Researcher: The target is a post-transcriptional regulator from the Terrabacteria group: MDFEFSSKEELYQRVKPALRAKAMELKRLGYSHIKENDVWNYLIETKWCKAHDLMLSDIVNDILRANNEKIDMYLKEKLNGDRTQYFDKNLEIL

The starting nanobody, numbered sequentially along its chain, is: QVQLVESGGGLVQVGGSLRLSCVVSGSIPFIVSMGWYRQAPGKRREMVADIFLSSIKFYAGSVKGRFTISRDNAKKTSYLQMNNVKPEDTGVYYCRLESYGSYWGQGTQVTVSS

Modelled complex:
Amino acid sequence: MDFEFSSKEELYQRVKPALRAKAMELKRLGYSHIKENDVWNYLIETKWCKAHDLMLSDIVNDILRANNEKIDMYLKEKLNGDRTQYFDKNLEIL
Amino acid sequence: QVQLVESGGGLVQVGGSLRLSCVVSGSIPFIVSMGWYRQAPGKRREMVADIFLSSIKFYAGSVKGRFTISRDNAKKTSYLQMNNVKPEDTGVYYCRLESYGSYWGQGTQVTVSS
């Protein structure tokens, strides 16, 4: 039986424990500037928009396995570019 | 410049079917989601169906099992297949695309008649 979400907000809340766990790992490993929403936006822009047949388990695994240095590089690129509107728009459910 | 062009609206009998299309023109770096919203007279615009991250689908409870959203990435097109339509499905249907911003089509009228 397939479980469907009624909104992006519901999906985000379902995966939020994974995002919190990843953010705690990042903080412990010296990446305290990387927040939950940064991990979320990184994966959306670099992986999930190109993916096919994503399942909830894929999203959770990708969050927990995301490469910390690549997330950091992504954020450095964003700080050097004019992309703040994208973050605000895609994070409205946060 | 990004534009969304809807088509396929019109008059349909109760219990009938209709297919809406939304074609994206212009250059966008990526698509976070494509979806369909509707607004009936005197009501707020509501989400009908949405494809998030190309494969995760959301449906309003009132259309679940009757409507199907799909997306053709090569054609940059979203489709809404409306089956077993009901009078309450009457309204203006809007295509929405999310990328570095939110983009809306002009809307297409769907009228369900008995």

Modeller: Every structure and binding effect discussed here is predicted, not measured.

Researcher: The first step is F58L+S102V. The binder's F58, in CDR2, lies against target F5, S6, S7, K8 and L11; S102, in CDR3, has no lasting contact. Should this pair be avoided?

Modeller: Not necessarily; it's predicted to be neutral, so the start remains the running best. Leucine keeps target F5, S7 and K8, while binder Y59 gains a backbone hydrogen bond to F5, perhaps offsetting the lost contacts.

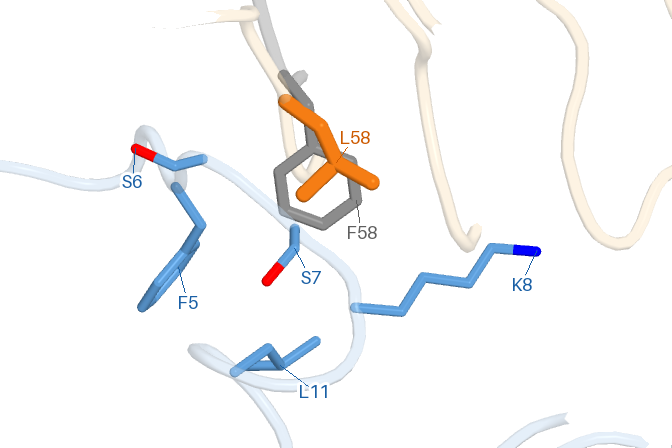
F58L beside target F5, S6, S7, K8 and L11, with the old side chain gray, the new one orange and the target blue. Dashes in these pictures mark polar contacts in a single prediction; a bond that most other predictions lack is treated as absent in the text.

Researcher: Next is L53F+S99R. Binder L53, in CDR2, nestles against target I44, W48 and L54, and S99, in CDR3, grazes target Y86. The predicted effect?

Modeller: Decline, and a large one. No reliable binding arrangement emerges. The ring may crowd the leucine's site, but either edit could be responsible.

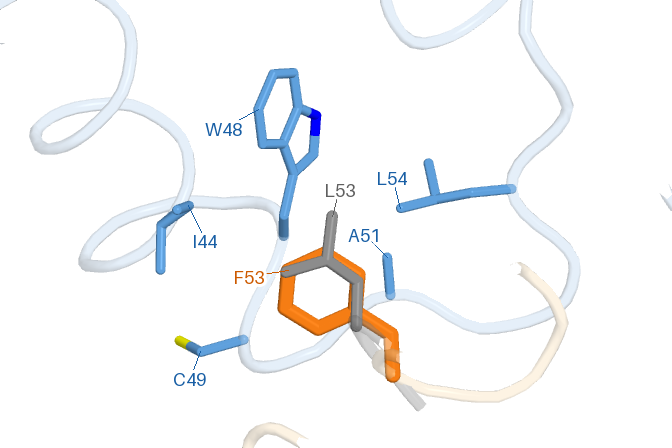
L53F with target I44, W48, C49, A51 and L54.

Researcher: Take S33D+F58I. Binder S33, in CDR1, brushes target K8, and F58 covers target F5 through K8, plus L11. How would you describe the impact on binding?

Modeller: Negligible, most likely, so neither is kept. Isoleucine retains all but L11. The aspartate forms a salt bridge with K8 while binder E98 loses its own, which looks like an even trade.

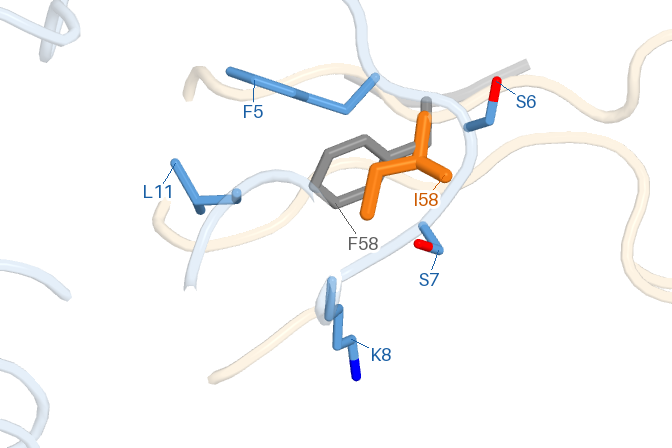
F58I with target F5, S6, S7, K8 and L11.

Researcher: Consider F30I+K57R. Binder F30, in CDR1, rests on target E45, C49 and Y86; K57, in CDR2, skims target F5. Should these be avoided?

Modeller: No, they boost predicted binding and give the new running best. I30 meets target C49 and F87, binder Y100 settles against target E45, and R57 still only skims F5. A smaller hydrophobic side chain may fit better at 30, though neither edit is isolated.

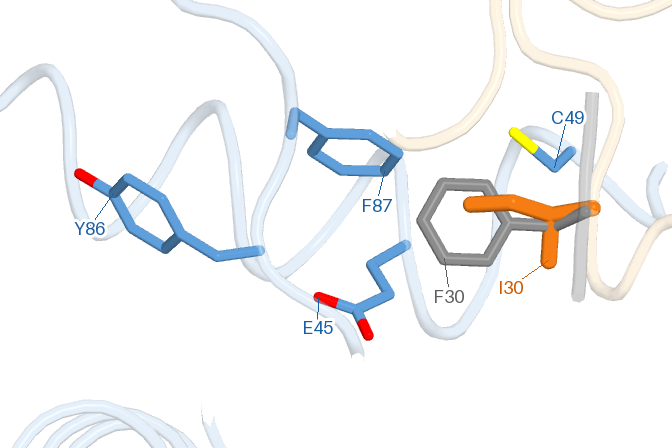
F30I with target E45, C49, Y86 and F87.

Researcher: Now L53R+I56V. Binder L53 sits against target I44, W48 and L54, and I56 touches target L11. A verdict on the modelled result?

Modeller: Decline. It's steep, and the complex can't be placed with confidence. Burying a charge among hydrophobic residues is probably costly, and the shorter valine may contribute.

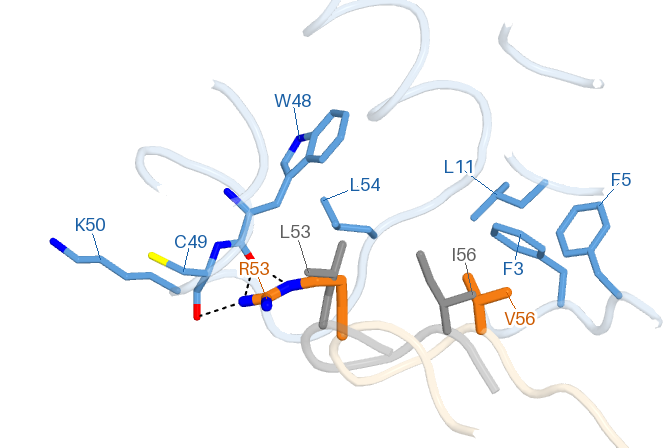
L53R and I56V with target F3, F5, L11, W48, C49, K50 and L54.

Researcher: What impact does L53Y have alone, replacing the leucine that meets target I44, W48 and L54?

Modeller: Strongly negative, most likely, again with no dependable pose. Here one edit suffices. Every replacement tried at 53 is bigger than leucine, suggesting a snug hydrophobic site.

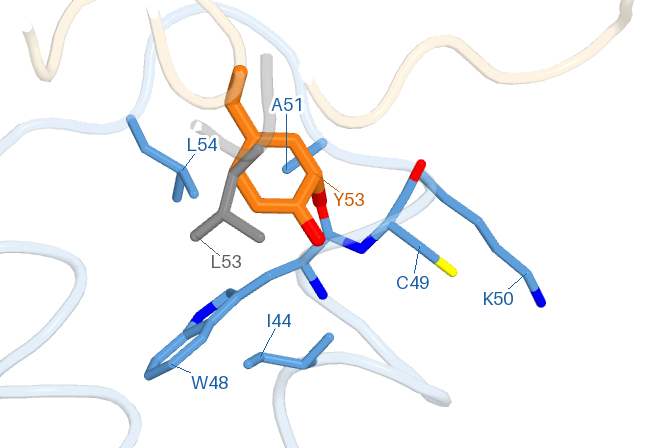
L53Y with target I44, W48, C49, K50, A51 and L54.

Researcher: In CDR2 comes S54N+Y59R. Binder S54 hydrogen-bonds to the backbone of target A51, and Y59 has no stable partner. Is this a pair to avoid?

Modeller: No, predicted binding improves, and it becomes the running best. N54 bonds to the backbone of target C49. R59 forms a salt bridge with target E4 and a backbone hydrogen bond with F5, while binder S55 adds one to the backbone of target D53. Firmer anchoring along the loop may explain the gain, which belongs to the pair.

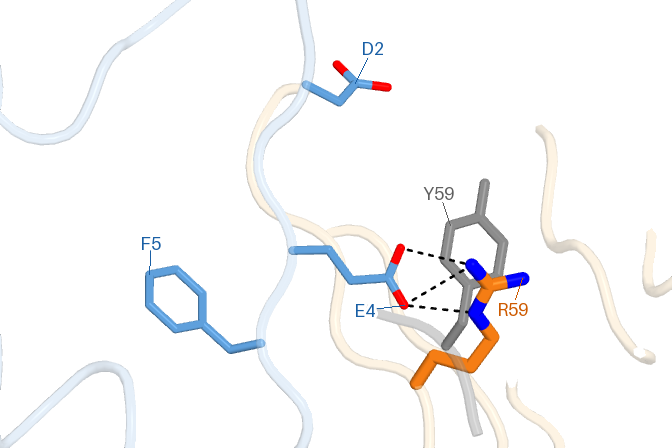
Y59R with target D2, E4 and F5.

Researcher: Then F52H+S55M. Binder F52, in CDR2, contacts target L11, W40 and I44, and S55 bonds to the backbone of target D53 and L54. Your prediction?

Modeller: Decline, a severe one, leaving no trustworthy pose. Histidine is probably too polar for that hydrophobic patch, and methionine lacks serine's hydroxyl. This step can't separate the two.

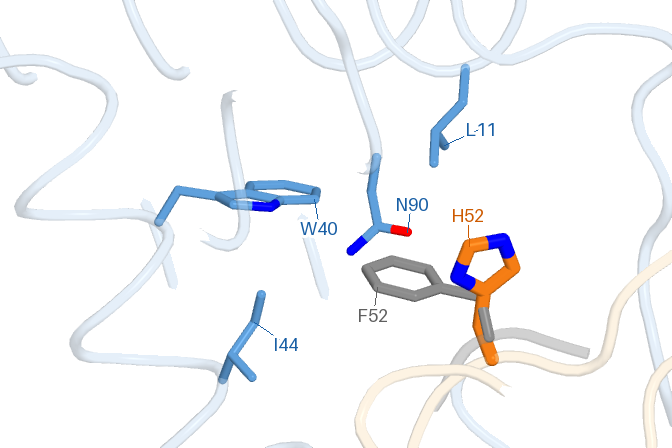
F52H, laid onto the earlier design's pose, with target L11, W40, I44 and N90.

Researcher: How does R59H+S102Y affect binding? Binder R59 has its salt bridge to target E4 and backbone bond to F5; S102 has no regular contact.

Modeller: Negligibly, most likely, and the running best stands. H59 only brushes target F5 and S6, and Y102 grazes target K8, N90 and E92. Binder F52 and F58 regain contacts, which may compensate, so the E4 bridge seems dispensable.

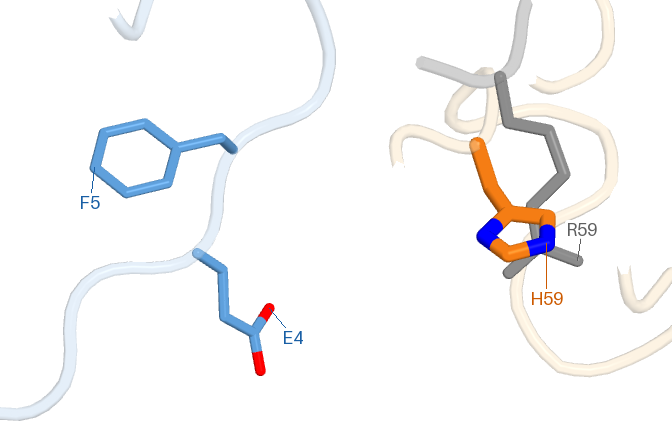
R59H with target E4 and F5.

Researcher: Should S55M by itself be avoided? That binder serine bonds to the backbone of target D53 and L54.

Modeller: Yes, predicted binding drops. Methionine lies against target H52, D53 and L54, but the hydrogen bonds vanish, and packing apparently can't replace them. The drop is milder than with F52H included, suggesting the histidine does its own harm.

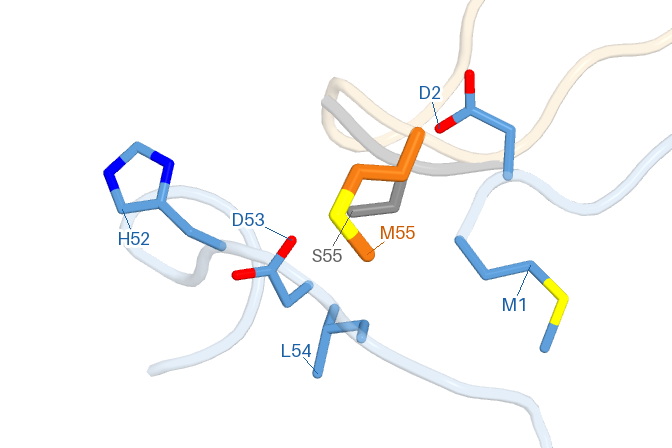
S55M with target M1, D2, H52, D53 and L54.

Researcher: Next, I56M+R57L. Binder I56 touches target F3, F5 and L11. R57 now has a salt bridge with target D2, contact with E4, and backbone bonds to F3 and F5. What's expected?

Modeller: Decline. M56 keeps F5 and reaches target I59, but leaves F3 and L11. L57 keeps the backbone bonds without the salt bridge. Either loss could matter.

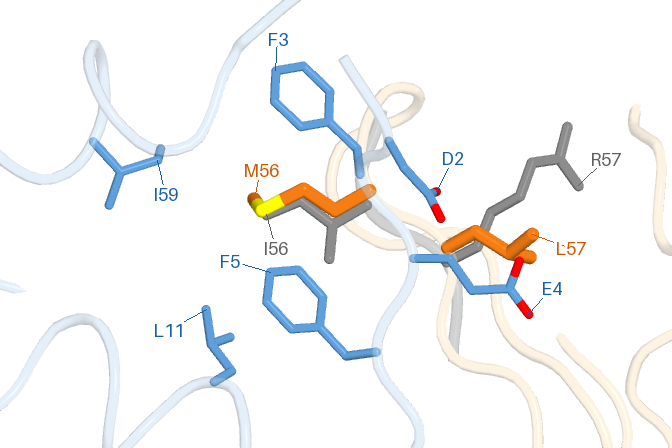
R57L and I56M with target D2, F3, E4, F5, L11 and I59.

Researcher: And the impact of V32Q+R57L? Binder V32, in CDR1, touches target I44, while R57 pairs with target D2.

Modeller: Negative, most likely. Q32 reaches target I44 and C49, bringing a polar group to a hydrophobic spot, and L57 again loses D2. The shared R57L is a suspect, though it never appears alone.

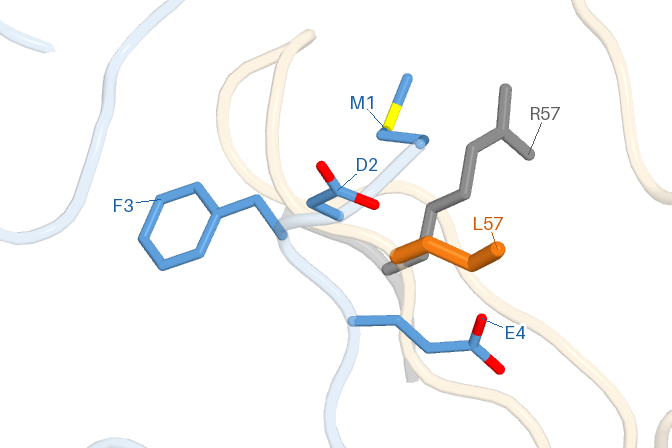
R57L with target M1, D2, F3 and E4.

Researcher: In the running best, binder S99 has no persistent target contact. Should S99D be avoided?

Modeller: Yes, predicted binding falls sharply. The aspartate just grazes target Q85 and Y86. Binder D50 gains a salt bridge to target K8, but binder F52 and L53 both lose target I44. The binder may shift as a whole; the local contacts don't explain so large a drop.

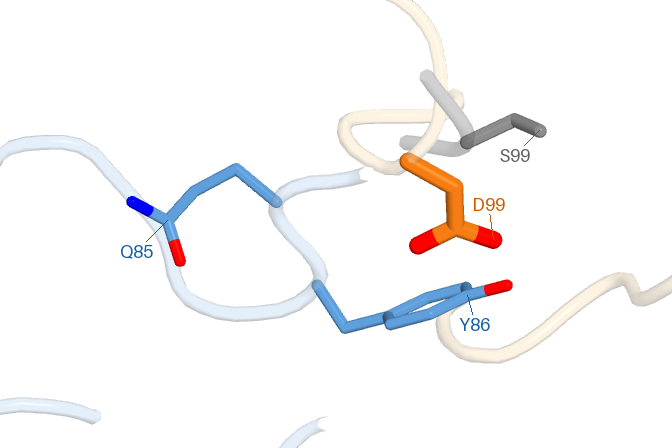
S99D near target Q85 and Y86, with the old binder laid onto the new pose.

Researcher: Take S55F+S99H. Binder S55 bonds to the backbone of target D53 and L54, and S99 has no fixed partner. A verdict on predicted binding?

Modeller: Decline. F55 touches target A51, L54 and I59 but gives up the hydrogen bonds, as methionine does, which plausibly hurts. H99 finds no partner, and its share is unknown.

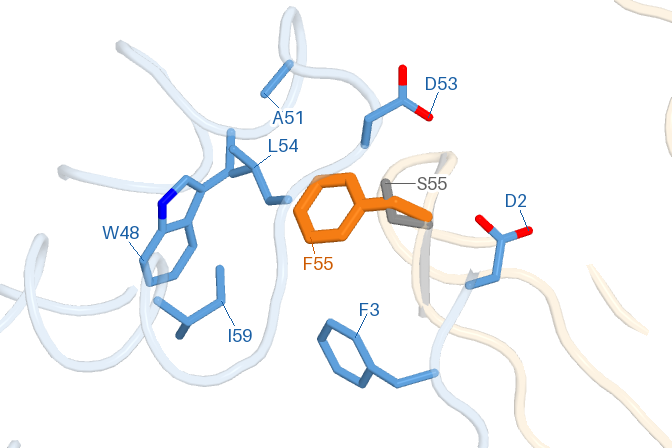
S55F with target D2, F3, W48, A51, D53, L54 and I59.

Researcher: How would you rate F58Y+G101L? Binder F58 lies against target F5, S7, K8 and L11; G101, in CDR3, makes no sustained contact.

Modeller: The effect is most likely negligible, and neither is carried forward. Tyrosine keeps the same neighbors and L101 gains none, so the added groups seem to have little to do.

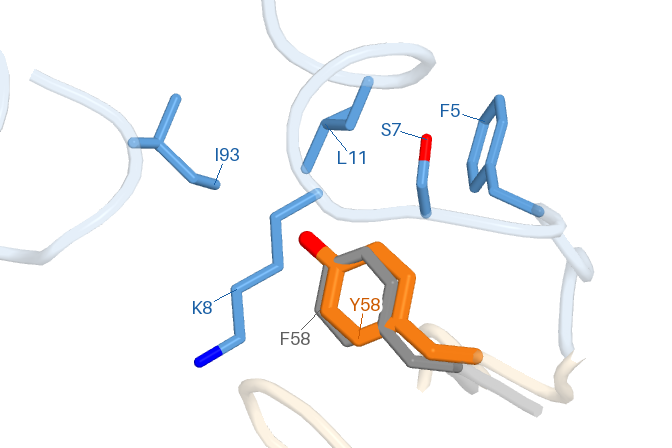
F58Y with target F5, S7, K8, L11 and I93.

Researcher: Should V32M+R57Y be avoided? Binder V32 meets target I44, and R57 bridges to target D2 while bonding to the backbone of F3 and F5.

Modeller: Yes, modelled binding weakens. M32 keeps I44, and Y57 keeps the backbone bonds but loses D2. Every variant removing this arginine fares worse, hinting that its charge helps, although each carries a second edit.

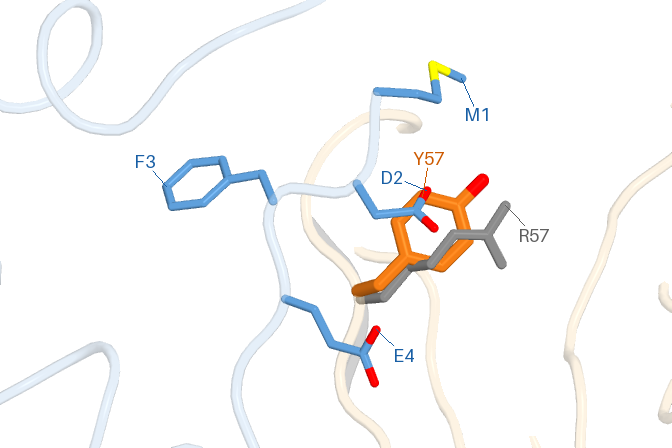
R57Y with target M1, D2, F3 and E4.

Researcher: Now N54R+S99I. Binder N54 bonds to the backbone of target C49, and S99 has no consistent contact. The expected consequence?

Modeller: Decline, by a wide margin. R54 keeps that bond and adds target H52, while I99 brushes target Y86. However, binder V32 loses target I44, and S55 loses its bond to target D53. Every step replacing S99 fares worse, so the serine may support the loop's shape, but R54 could share the blame.

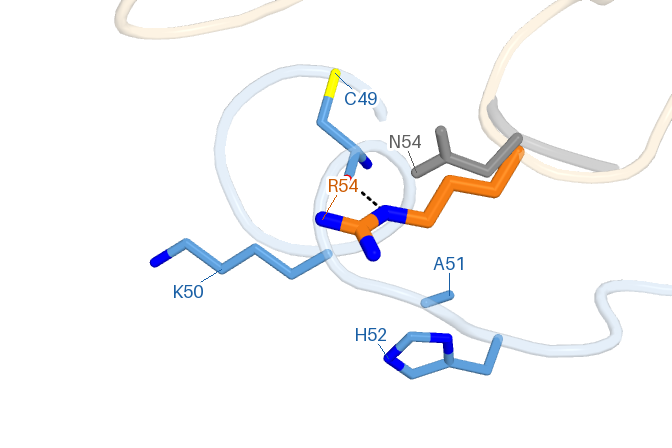
N54R with target C49, K50, A51 and H52.

Researcher: What is the impact of F58M, where the binder's ring meets target F5, S7, K8 and L11?

Modeller: Positive, most likely, making it the running best. Methionine keeps the same neighbors, and binder F52 regains target K8 but loses I44. Binder R57 loses its bridge to target D2, so that bridge isn't essential. The contacts don't explain the gain; a flexible chain may simply fit better than the leucine, isoleucine or rings seen here.

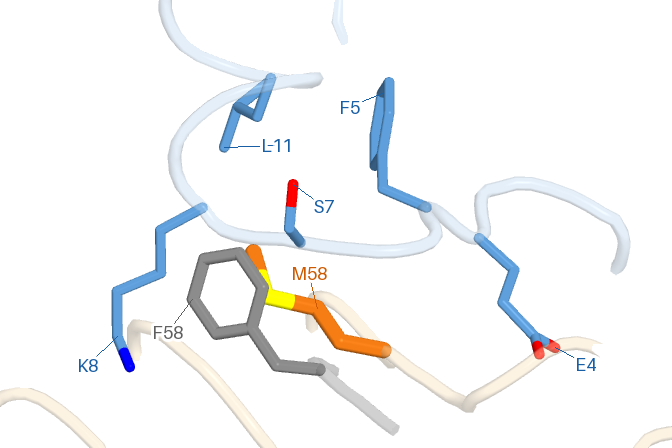
F58M with target E4, F5, S7, K8 and L11.

Researcher: Which design is best overall?

Modeller: The one carrying F30I+S54N+K57R+F58M+Y59R, predicted to bind far better than the start, with a confidently modelled interface: QVQLVESGGGLVQVGGSLRLSCVVSGSIPIIVSMGWYRQAPGKRREMVADIFLNSIRMRAGSVKGRFTISRDNAKKTSYLQMNNVKPEDTGVYYCRLESYGSYWGQGTQVTVSS

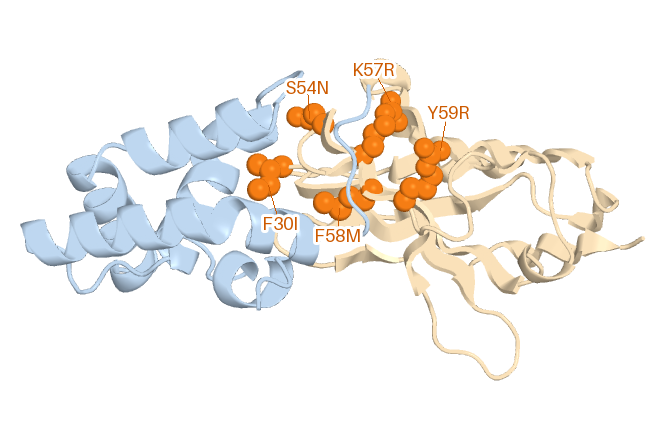
The final complex, with the target pale blue, the binder pale orange and side chains that differ from the start as orange spheres.

Researcher: What does this target want from a binder?

Modeller: The predictions favor an interface led by CDR2, with closely fitted hydrophobic residues: F52 against target K8, L11 and W40, L53 against target I44, W48 and L54, I56 against target F3, F5 and L11, and flexible M58 beside target F5, S7, K8 and L11.

They also favor small polar residues at binder 54 and 55, bonding to the target backbone between C49 and L54. Arginines at binder 57 and 59 suit the target's acidic N-terminus and make backbone bonds with its F5, though neither salt bridge looks indispensable. Outside CDR2, binder I30, V32 and Y100 gather around target F87, while binder S33, D50 and E98 give target K8 polar partners.

The predictions argue against larger or charged residues at binder 53 and bulky hydrophobic ones at 55, and more tentatively against a polar ring at 52 or losing arginine at 57. They also favor keeping serine at 99, even though it makes no lasting contact with the target.